# Substitutions in a nanobody against bacterial ribonuclease P protein

The target was the protein component of bacterial ribonuclease P, the enzyme that trims the 5′ leader from precursor tRNA. The site comprised a β-strand, the helices around it and a loop near the N-terminus. Every structure and binding outcome described here was predicted by computation, and none was measured.

Target sequence: METIKSSQEISDLFSRGRRLNTPYLTFIVVPQKQHGLHGRVAFIAGKKLGNAVWRNTAKRRMRALCRELEGPWQSYDVIFLAKSGIMESSYSKVLTACDKTLKRAEIR

Starting nanobody (VHH): EVQLVESGGGLVQPGGSLRLSCAASGFTFSSYNMSWVRQAPGKGLEWIGEIETGGRTPYNPSLKSLVTISRDNSKNTLYLQMNSLRAEDTATYYCTAIVYSGIAEGDFDAEWGQGTTVTVSS

Here is the predicted structure of the unmutated complex.
Amino acid sequence: METIKSSQEISDLFSRGRRLNTPYLTFIVVPQKQHGLHGRVAFIAGKKLGNAVWRNTAKRRMRALCRELEGPWQSYDVIFLAKSGIMESSYSKVLTACDKTLKRAEIR
Amino acid sequence: EVQLVESGGGLVQPGGSLRLSCAASGFTFSSYNMSWVRQAPGKGLEWIGEIETGGRTPYNPSLKSLVTISRDNSKNTLYLQMNSLRAEDTATYYCTAIVYSGIAEGDFDAEWGQGTTVTVSS
């Protein structure tokens, strides 16, 4: 899984990316042309959502979603931004919502 | 430990101006894009704008004429200048940064201050 490793890159993508909302998380999507075509991902949890245990659990769930949805996606950098709802619903409901959202946006 | 501390809020009359400050510590301030967001009572978060490391300042189009974001890297301080304030600008104002969490590659935390409250009332 190719990841975005620089906080400066994350901040840039976070500010200029297209947002795709679900009840459980937001995808922030930027077409990527500078890093070849294989795409990259990152996982973000806000400090206001919960303590370190909560945030790490949310990010692990988002990594699992990413793997099952066959990310990273060619030609895209995608940030997974957790919402509080990601921990309040079943994995399958979250997965279904993410799948529909990414397909509607033609990312996957 | 990353700290962001907002200040400069208070009571202001409609049409007035305020300058908010955000003191940053615990990371290399000059290497990060910095943002302002706000939350009016009972509302969701609203993005105000960002200042990039290169100096570009993208703004929320609905607020662009009312706000100016600047930074002083020598003081590790982010600023928000607000002019022609209206009652609807009453909110808690936060500065934010995205920082590496230090746990896994590709994992980040969004850092926020405690906020500073601006009340616009006649």
């Amino acid at each position: 899984m190719e990841t975005i490793k620089s906080s400066q890159e994350i901040s840039d993508l976070f500010s200029r990316g297209r947002r795709l909302n679900t009840p459980y998380l937001t995808f922030i999507v930027v077409p990527q042309k500078q890093h070849g075509l294989h795409g990259r991902v990152a996982f973000i949890a806000g400090k206001k959502l919960g303590n370190a245990v909560w945030r790490n659990t949310a990010k692990r769930r988002m990594r699992a979603l990413c793997r099952e949805l066959e990310g990273p996606w060619q030609s895209y950098d995608v940030i997974f931004l957790a919402k509080s709802g990601i921990m309040e619903s079943s994995y399958s409901k979250v997965l279904t919502a993410c799948d529909k959202t990414l397909k509607r946006a033609e990312i996957r | 430990e990353v700290q962001l501390v907002e200040s400069g809020g208070g009571l202001v009359q409609p049409g007035g101006s305020l300058r908010l400050s955000c003191a940053a510590s615990g990371f290399t301030f000059s290497s990060y894009n910095m943002s302002w967001v706000r939350q009016a009572p009972g509302k969701g978060l609203e993005w105000i704008g960002e200042i990039e490391t290169g100096g570009r300042t993208p703004y929320n189009p609905s607020l662009k004429s009312l706000v100016t974001i600047s930074r002083d890297n020598s003081k590790n301080t982010l600023y928000l200048q607000m002019n022609s304030l209206r009652a609807e600008d009453t909110a808690t104002y936060y500065c934010t940064a995205i920082v590496y969490s230090g746990i896994a590659e590709g994992d980040f935390d969004a850092e926020w201050g405690q906020g500073t409250t601006v009340t616009v009332s006649s």

Numbering runs sequentially along each chain and follows no antibody scheme. In the starting model, the binder's CDR3 ran alongside target strand A42 to G46, while CDR1 and CDR2 faced the helix bearing target S7, Q8, S11 and D12. Each trial was made on the best design so far, called the template, and compared with it.

## Trial 1: G106W and D109Q

Two CDR3 residues changed together. G106 had a main-chain hydrogen bond with target F43, and D109 formed salt bridges with target R55 and K59. The predicted interface after G106W and D109Q was plausibly less stable, and the template was kept.

The variant could not be placed reliably on the target. Tryptophan may have crowded the strand, and glutamine gave up a complementary charge, but the two effects could not be separated.

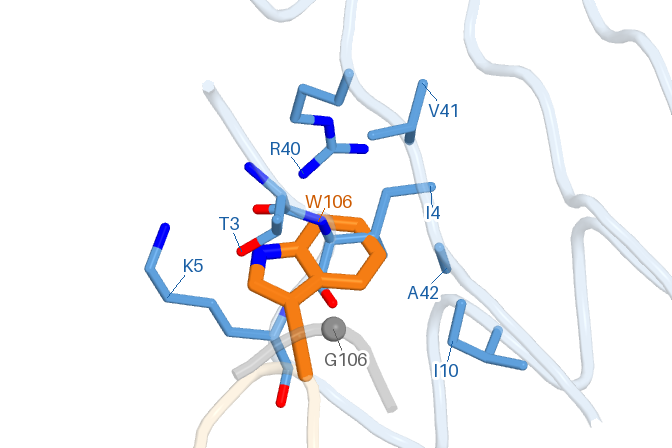
G106W overlaid on the template's pose, with the old residue in gray, the new side chain in orange and target residues, including I4, K5, I10 and A42, in blue. Here and below, any dashes link polar atoms that lie close in one sampled model; the description keeps to bonds found in a majority of the models.

## Trial 2: Y100I

Y100, in CDR3, hydrogen-bonded to target S7 through its backbone. Y100I likely left predicted complex formation unaffected and was not adopted. Isoleucine only grazed target K5 and S7, and its tolerance suggested that the tyrosine ring had contributed little.

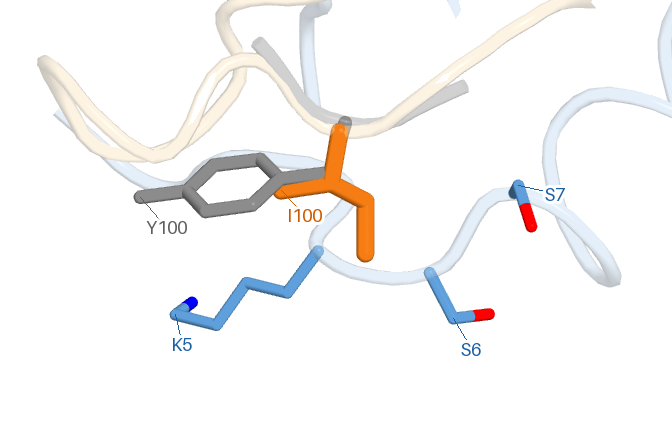
Y100I beside target K5, S6 and S7.

## Trial 3: G106F

Here phenylalanine replaced the glycine that paired with target F43, with no accompanying change. Predicted binding deteriorated relative to the template, which was retained.

No dependable pose emerged, so the reason had to be inferred. Glycine fits tight spaces and adopts backbone angles that other residues resist, and either property could have mattered where CDR3 met the strand.

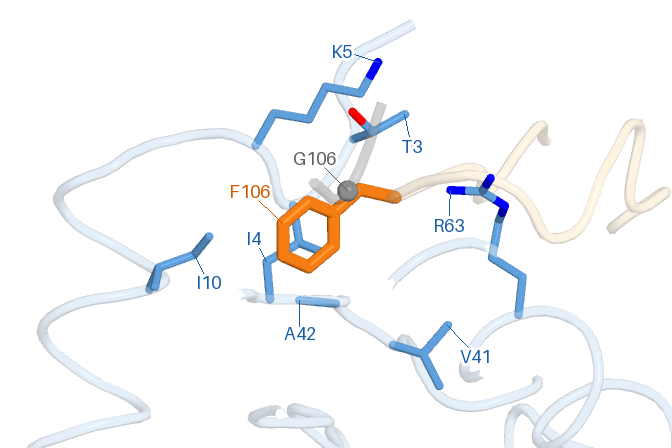
G106F among target I4, K5, I10, A42 and R63.

## Trial 4: I98Y

I98, in CDR3, rested against the hydrophobic side chains of target I10 and F14. Computed binding with I98Y worsened, so isoleucine stayed. The variant's position on the target was uncertain, but a longer, rigid side chain with a polar tip may have fitted this nonpolar patch poorly.

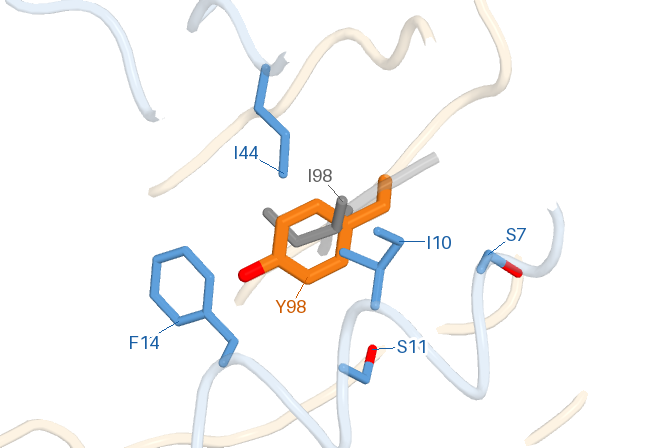
I98Y with target S7, I10, S11, F14 and I44.

## Trial 5: Y100R

Arginine replaced the tyrosine whose backbone bonded to target S7. With Y100R, the binder's modelled hold on the target was essentially unchanged, and the template stood.

R100 merely brushed target K5, and the hydrogen bond from binder T53 to target Q8 disappeared. Like isoleucine, arginine seemed to find little to engage here.

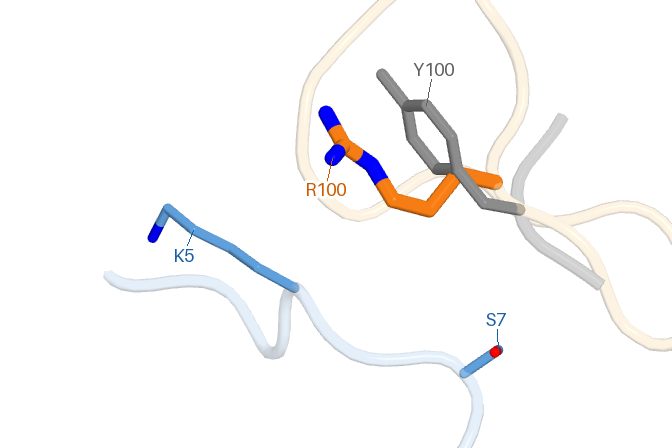
Y100R near target K5 and S7.

## Trial 6: S101R and G106F

In CDR3, S101 had made only marginal contact with target K59, while G106 paired with target F43. After S101R and G106F, the computed interface was plausibly less stable, and neither was kept.

There was no trustworthy pose to inspect. G106F had been unfavorable alone and could account for the result, leaving the effect of S101R unknown.

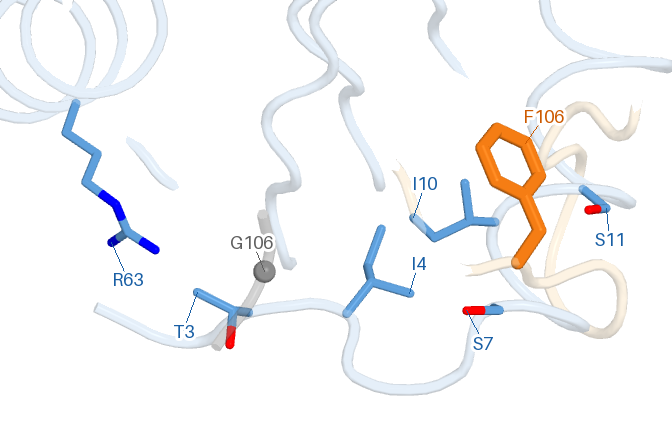
G106F superposed on the template's pose, with target I4, S7, I10, S11 and R63.

## Trial 7: D107E

D107, in CDR3, lay against target K59 and formed a salt bridge with target R63. D107E was predicted to leave complex formation about the same, so aspartate remained.

Glutamate preserved those contacts and also reached target F43, while binder T53 lost its hydrogen bond to target Q8. Either acid apparently had a suitable reach for this basic patch.

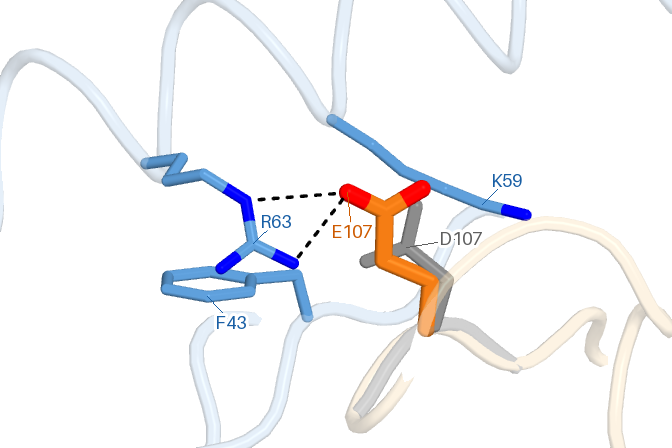
D107E with target F43, K59 and R63.

## Trial 8: Y100H and F108Y

Y100 had its backbone bond to target S7. F108, also in CDR3, nestled among target K5, S6, S7, I10, A42 and I44, with its main chain bonded to target F43, A45 and K59. With Y100H and F108Y, predicted binding improved over the template, and this variant took its place.

H100 leaned on target K5 and hydrogen-bonded to its backbone. Y108 kept the main-chain bonds and the packing with target I10, A42 and I44, and added hydrogen bonds to the backbone of target I4 and K5. Both rings thus offered polar groups to the target's N-terminal loop, a plausible source of the gain, although neither substitution could be credited alone.

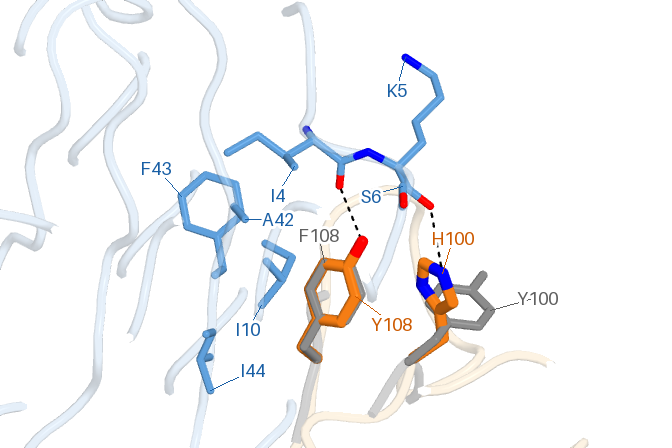
F108Y and Y100H with target I4, K5, I10, A42 and I44.

## Trial 9: N33D and G106L

N33, in CDR1, touched target S11, and G106 still paired with target F43. Modelled binding with N33D and G106L worsened sharply, and both were discarded.

The complex had no well-defined arrangement. Leucine may have crowded position 106, as suspected for the aromatic residues, while aspartate brought negative charge toward the helix carrying target D12. Either or both could have been responsible.

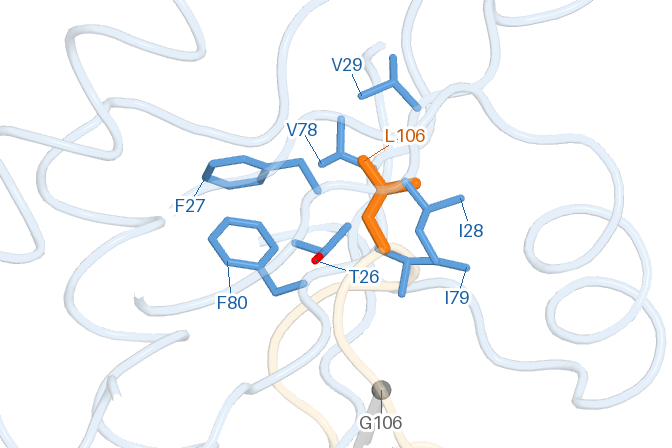
G106L overlaid on the template's pose, with target T26 to V29 and V78 to F80.

## Trial 10: E52K

E52, in CDR2, only skimmed target Q8 in the template, and in the starting model it had sat near the like charge of target D12. With E52K, the binder's predicted hold tightened, and the variant became the template.

K52 formed a salt bridge with target D12. Reversing the charge probably turned a repulsive neighbor into a partner. Although much of the site was basic, this spot was locally acidic.

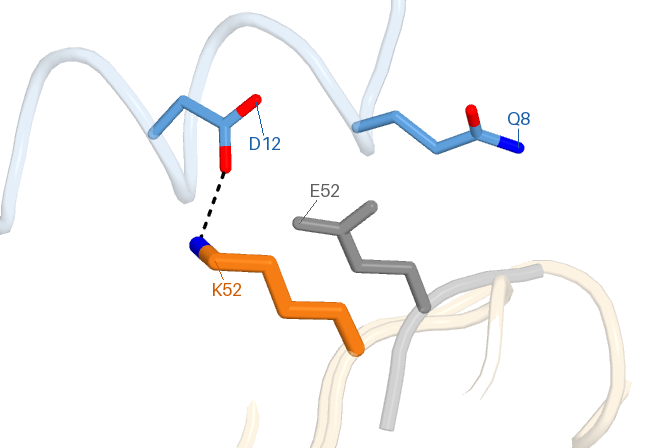
E52K beside target Q8 and D12.

## Trial 11: A110H

A110, in CDR3, engaged target A45 and K47 through main-chain hydrogen bonds. The modelled interface after A110H was plausibly more stable, and the substitution was carried forward.

Histidine maintained those bonds and laid its ring against target F14. The likely benefit was added packing on an aromatic surface beyond the reach of alanine's methyl group, with the backbone pairing intact.

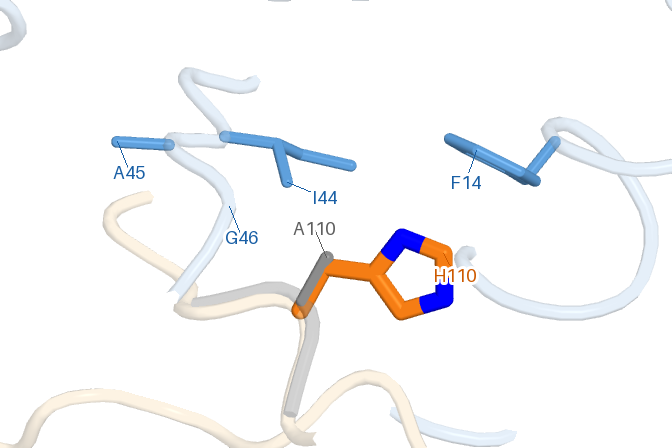
A110H with target F14, I44, A45 and G46.

## Trial 12: N33D and Y108F

N33 contacted target S11, while Y108 bonded to the backbone of target I4 and K5 and sat against target I10 and A42. Together, N33D and Y108F were predicted to disfavor complex formation strongly, and the template was kept.

No reliable pose was obtained. Returning to phenylalanine removed the hydroxyl available to the target loop, and aspartate may again have been repelled by target D12. N33D had now appeared in two large predicted losses, but never alone, so its share remained unresolved.

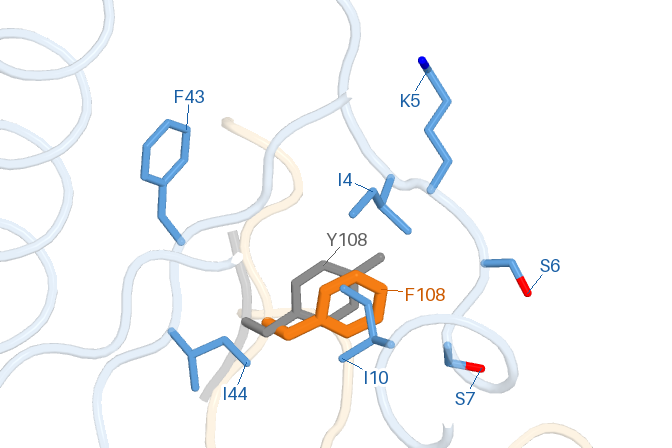
Y108F superposed on the template's pose, with target I4, K5, I10, F43 and I44.

## Trial 13: D109F

Phenylalanine replaced the aspartate that bridged target R55 and K59. Computed binding deteriorated greatly against the template, and D109 was retained.

F109 still lay against target R55 but could form no salt bridge. Binder D107 picked up target K59, binder E111 switched from target K47 to R55, and binder Y108 lost its backbone bond to target K59. The neighboring acids apparently could not compensate for the missing carboxylate.

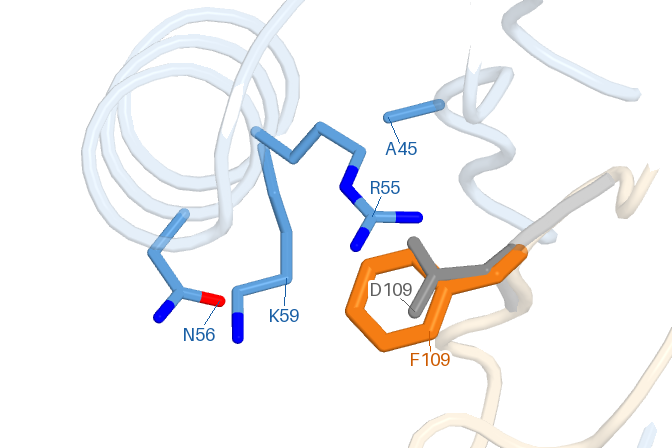
D109F among target A45, R55, N56 and K59.

## Trial 14: H110T

H110 contacted target F14 and paired with the main chain of target A45 and K47. Predicted binding with H110T worsened markedly, so histidine stayed.

Threonine kept only the bond to target K47, and binder E105 lost its backbone bond to target R63. The short side chain seemed unable to reach F14. Its β-branch may also have disturbed the pairing with A45, which both alanine and histidine had supported.

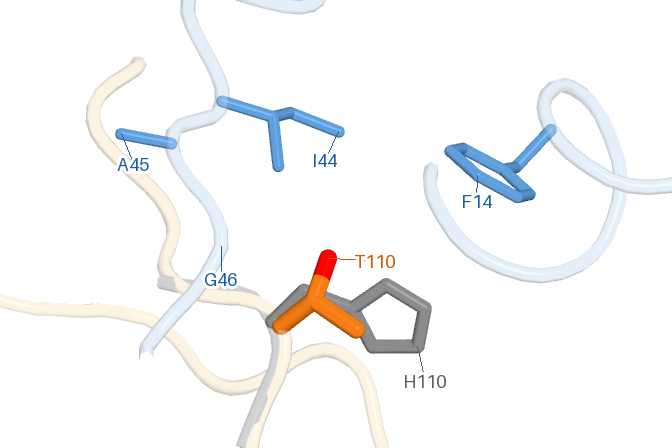
H110T beside target F14, I44, A45 and G46.

## Trial 15: Y108I

Y108 linked the backbone of target I4 and K5 with the nonpolar surface of target I10 and A42. With Y108I, the binder's computed hold loosened greatly, and the substitution was dropped.

Isoleucine touched target I10 and I44 and preserved the strand pairing, but the bonds to target I4, K5 and K59 were gone. Elsewhere, binder N33 gained hydrogen bonds to target Q8 and D12, and binder I98 reached target S11, while binder T53 lost its packing with target Q8 and binder E105 its bond to target R63. Hydrophobicity alone seemed a poor replacement for tyrosine's long ring and polar tip.

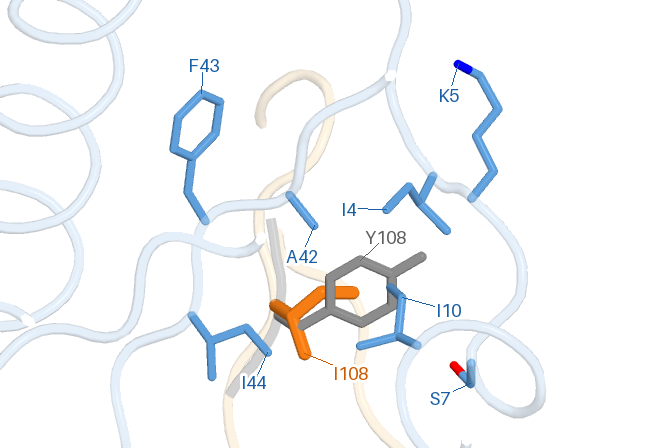
Y108I with target I4, K5, I10, A42 and I44.

## Trial 16: G106I

Isoleucine replaced the glycine bonded to the main chain of target F43. The predicted interface after G106I was plausibly far less stable, and glycine was kept.

As with every replacement at this position, the binder could not be placed with confidence. Aromatic and aliphatic residues had now each fared poorly alone, which pointed to limited room or backbone strain. Small replacements were not tested.

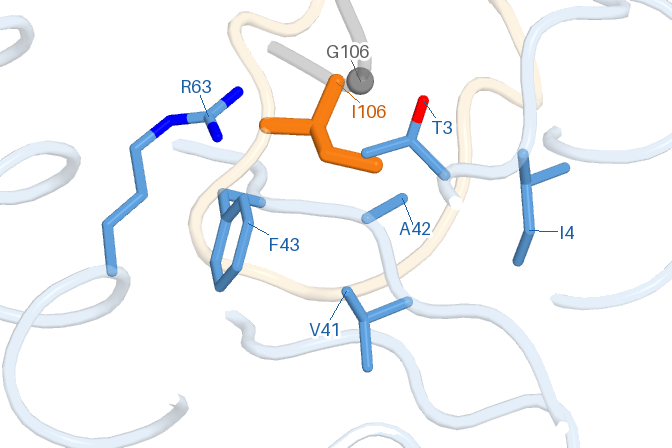
G106I among target I4, V41, A42, F43 and R63.

## Trial 17: D109R

This substitution reversed the charge of the aspartate paired with target R55 and K59. In the prediction, D109R likely disfavored complex formation by a wide margin, and the template stood.

R109 sat close to the like charge of target R55, the salt bridges vanished, and binder H110 lost its main-chain bond to target A45. Together with D109F, this suggested that losing the acid was costly in itself, with repulsion a possible further penalty.

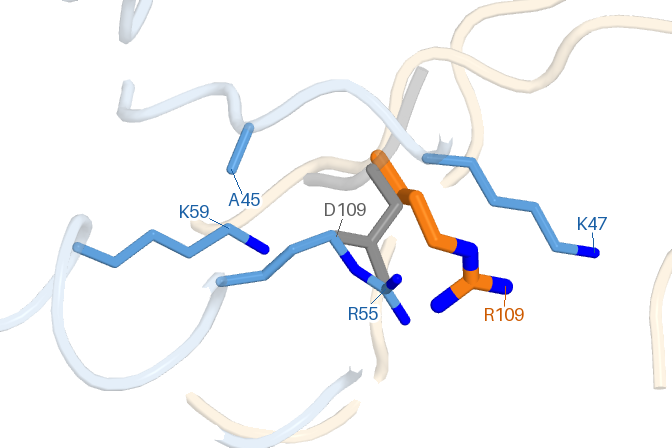
D109R with target A45, K47, R55 and K59.

## The design with E52K, Y100H, F108Y and A110H

The best design overall was the template established in trial 11. Its predicted binding was far better than that of the starting nanobody, although its interface was modelled with only moderate confidence.

Final sequence: EVQLVESGGGLVQPGGSLRLSCAASGFTFSSYNMSWVRQAPGKGLEWIGEIKTGGRTPYNPSLKSLVTISRDNSKNTLYLQMNSLRAEDTATYYCTAIVHSGIAEGDYDHEWGQGTTVTVSS

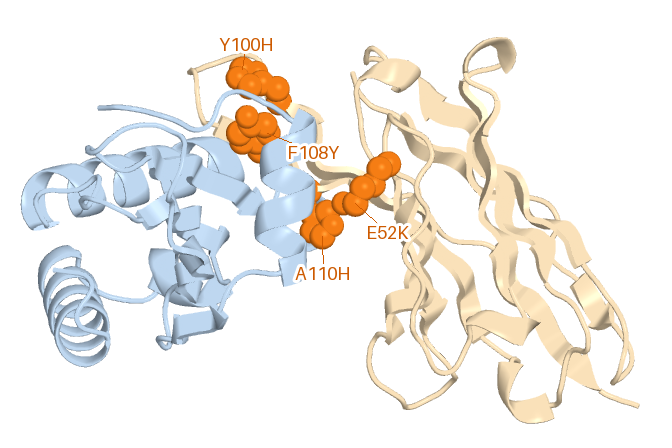
The whole final complex, with the target in pale blue, the binder in pale orange and the side chains introduced by E52K, Y100H, F108Y and A110H as orange spheres.

## What this target wants from a binder

The predictions favored a CDR3 that paired its backbone with target F43, A45 and K47 through binder positions 106, 108 and 110. Along that stretch, they preferred glycine at 106, tyrosine at 108 to combine packing with hydrogen bonds to the N-terminal loop, and histidine at 110 to reach target F14. Isoleucine at binder position 98 suited the adjoining hydrophobic patch.

They also favored charges matched locally: aspartate at binder 109 for target R55 and K59, either acid at binder 107 for target R63, and lysine at binder 52 for target D12. Binder position 100 was permissive, and histidine there was tested only alongside F108Y.

The changes to avoid, by these predictions, were bulky residues at 106, tyrosine at 98, loss of the acid at 109, and β-branched replacements for the rings at 108 and 110. Aspartate at binder 33 remained suspect, though its effect was never isolated.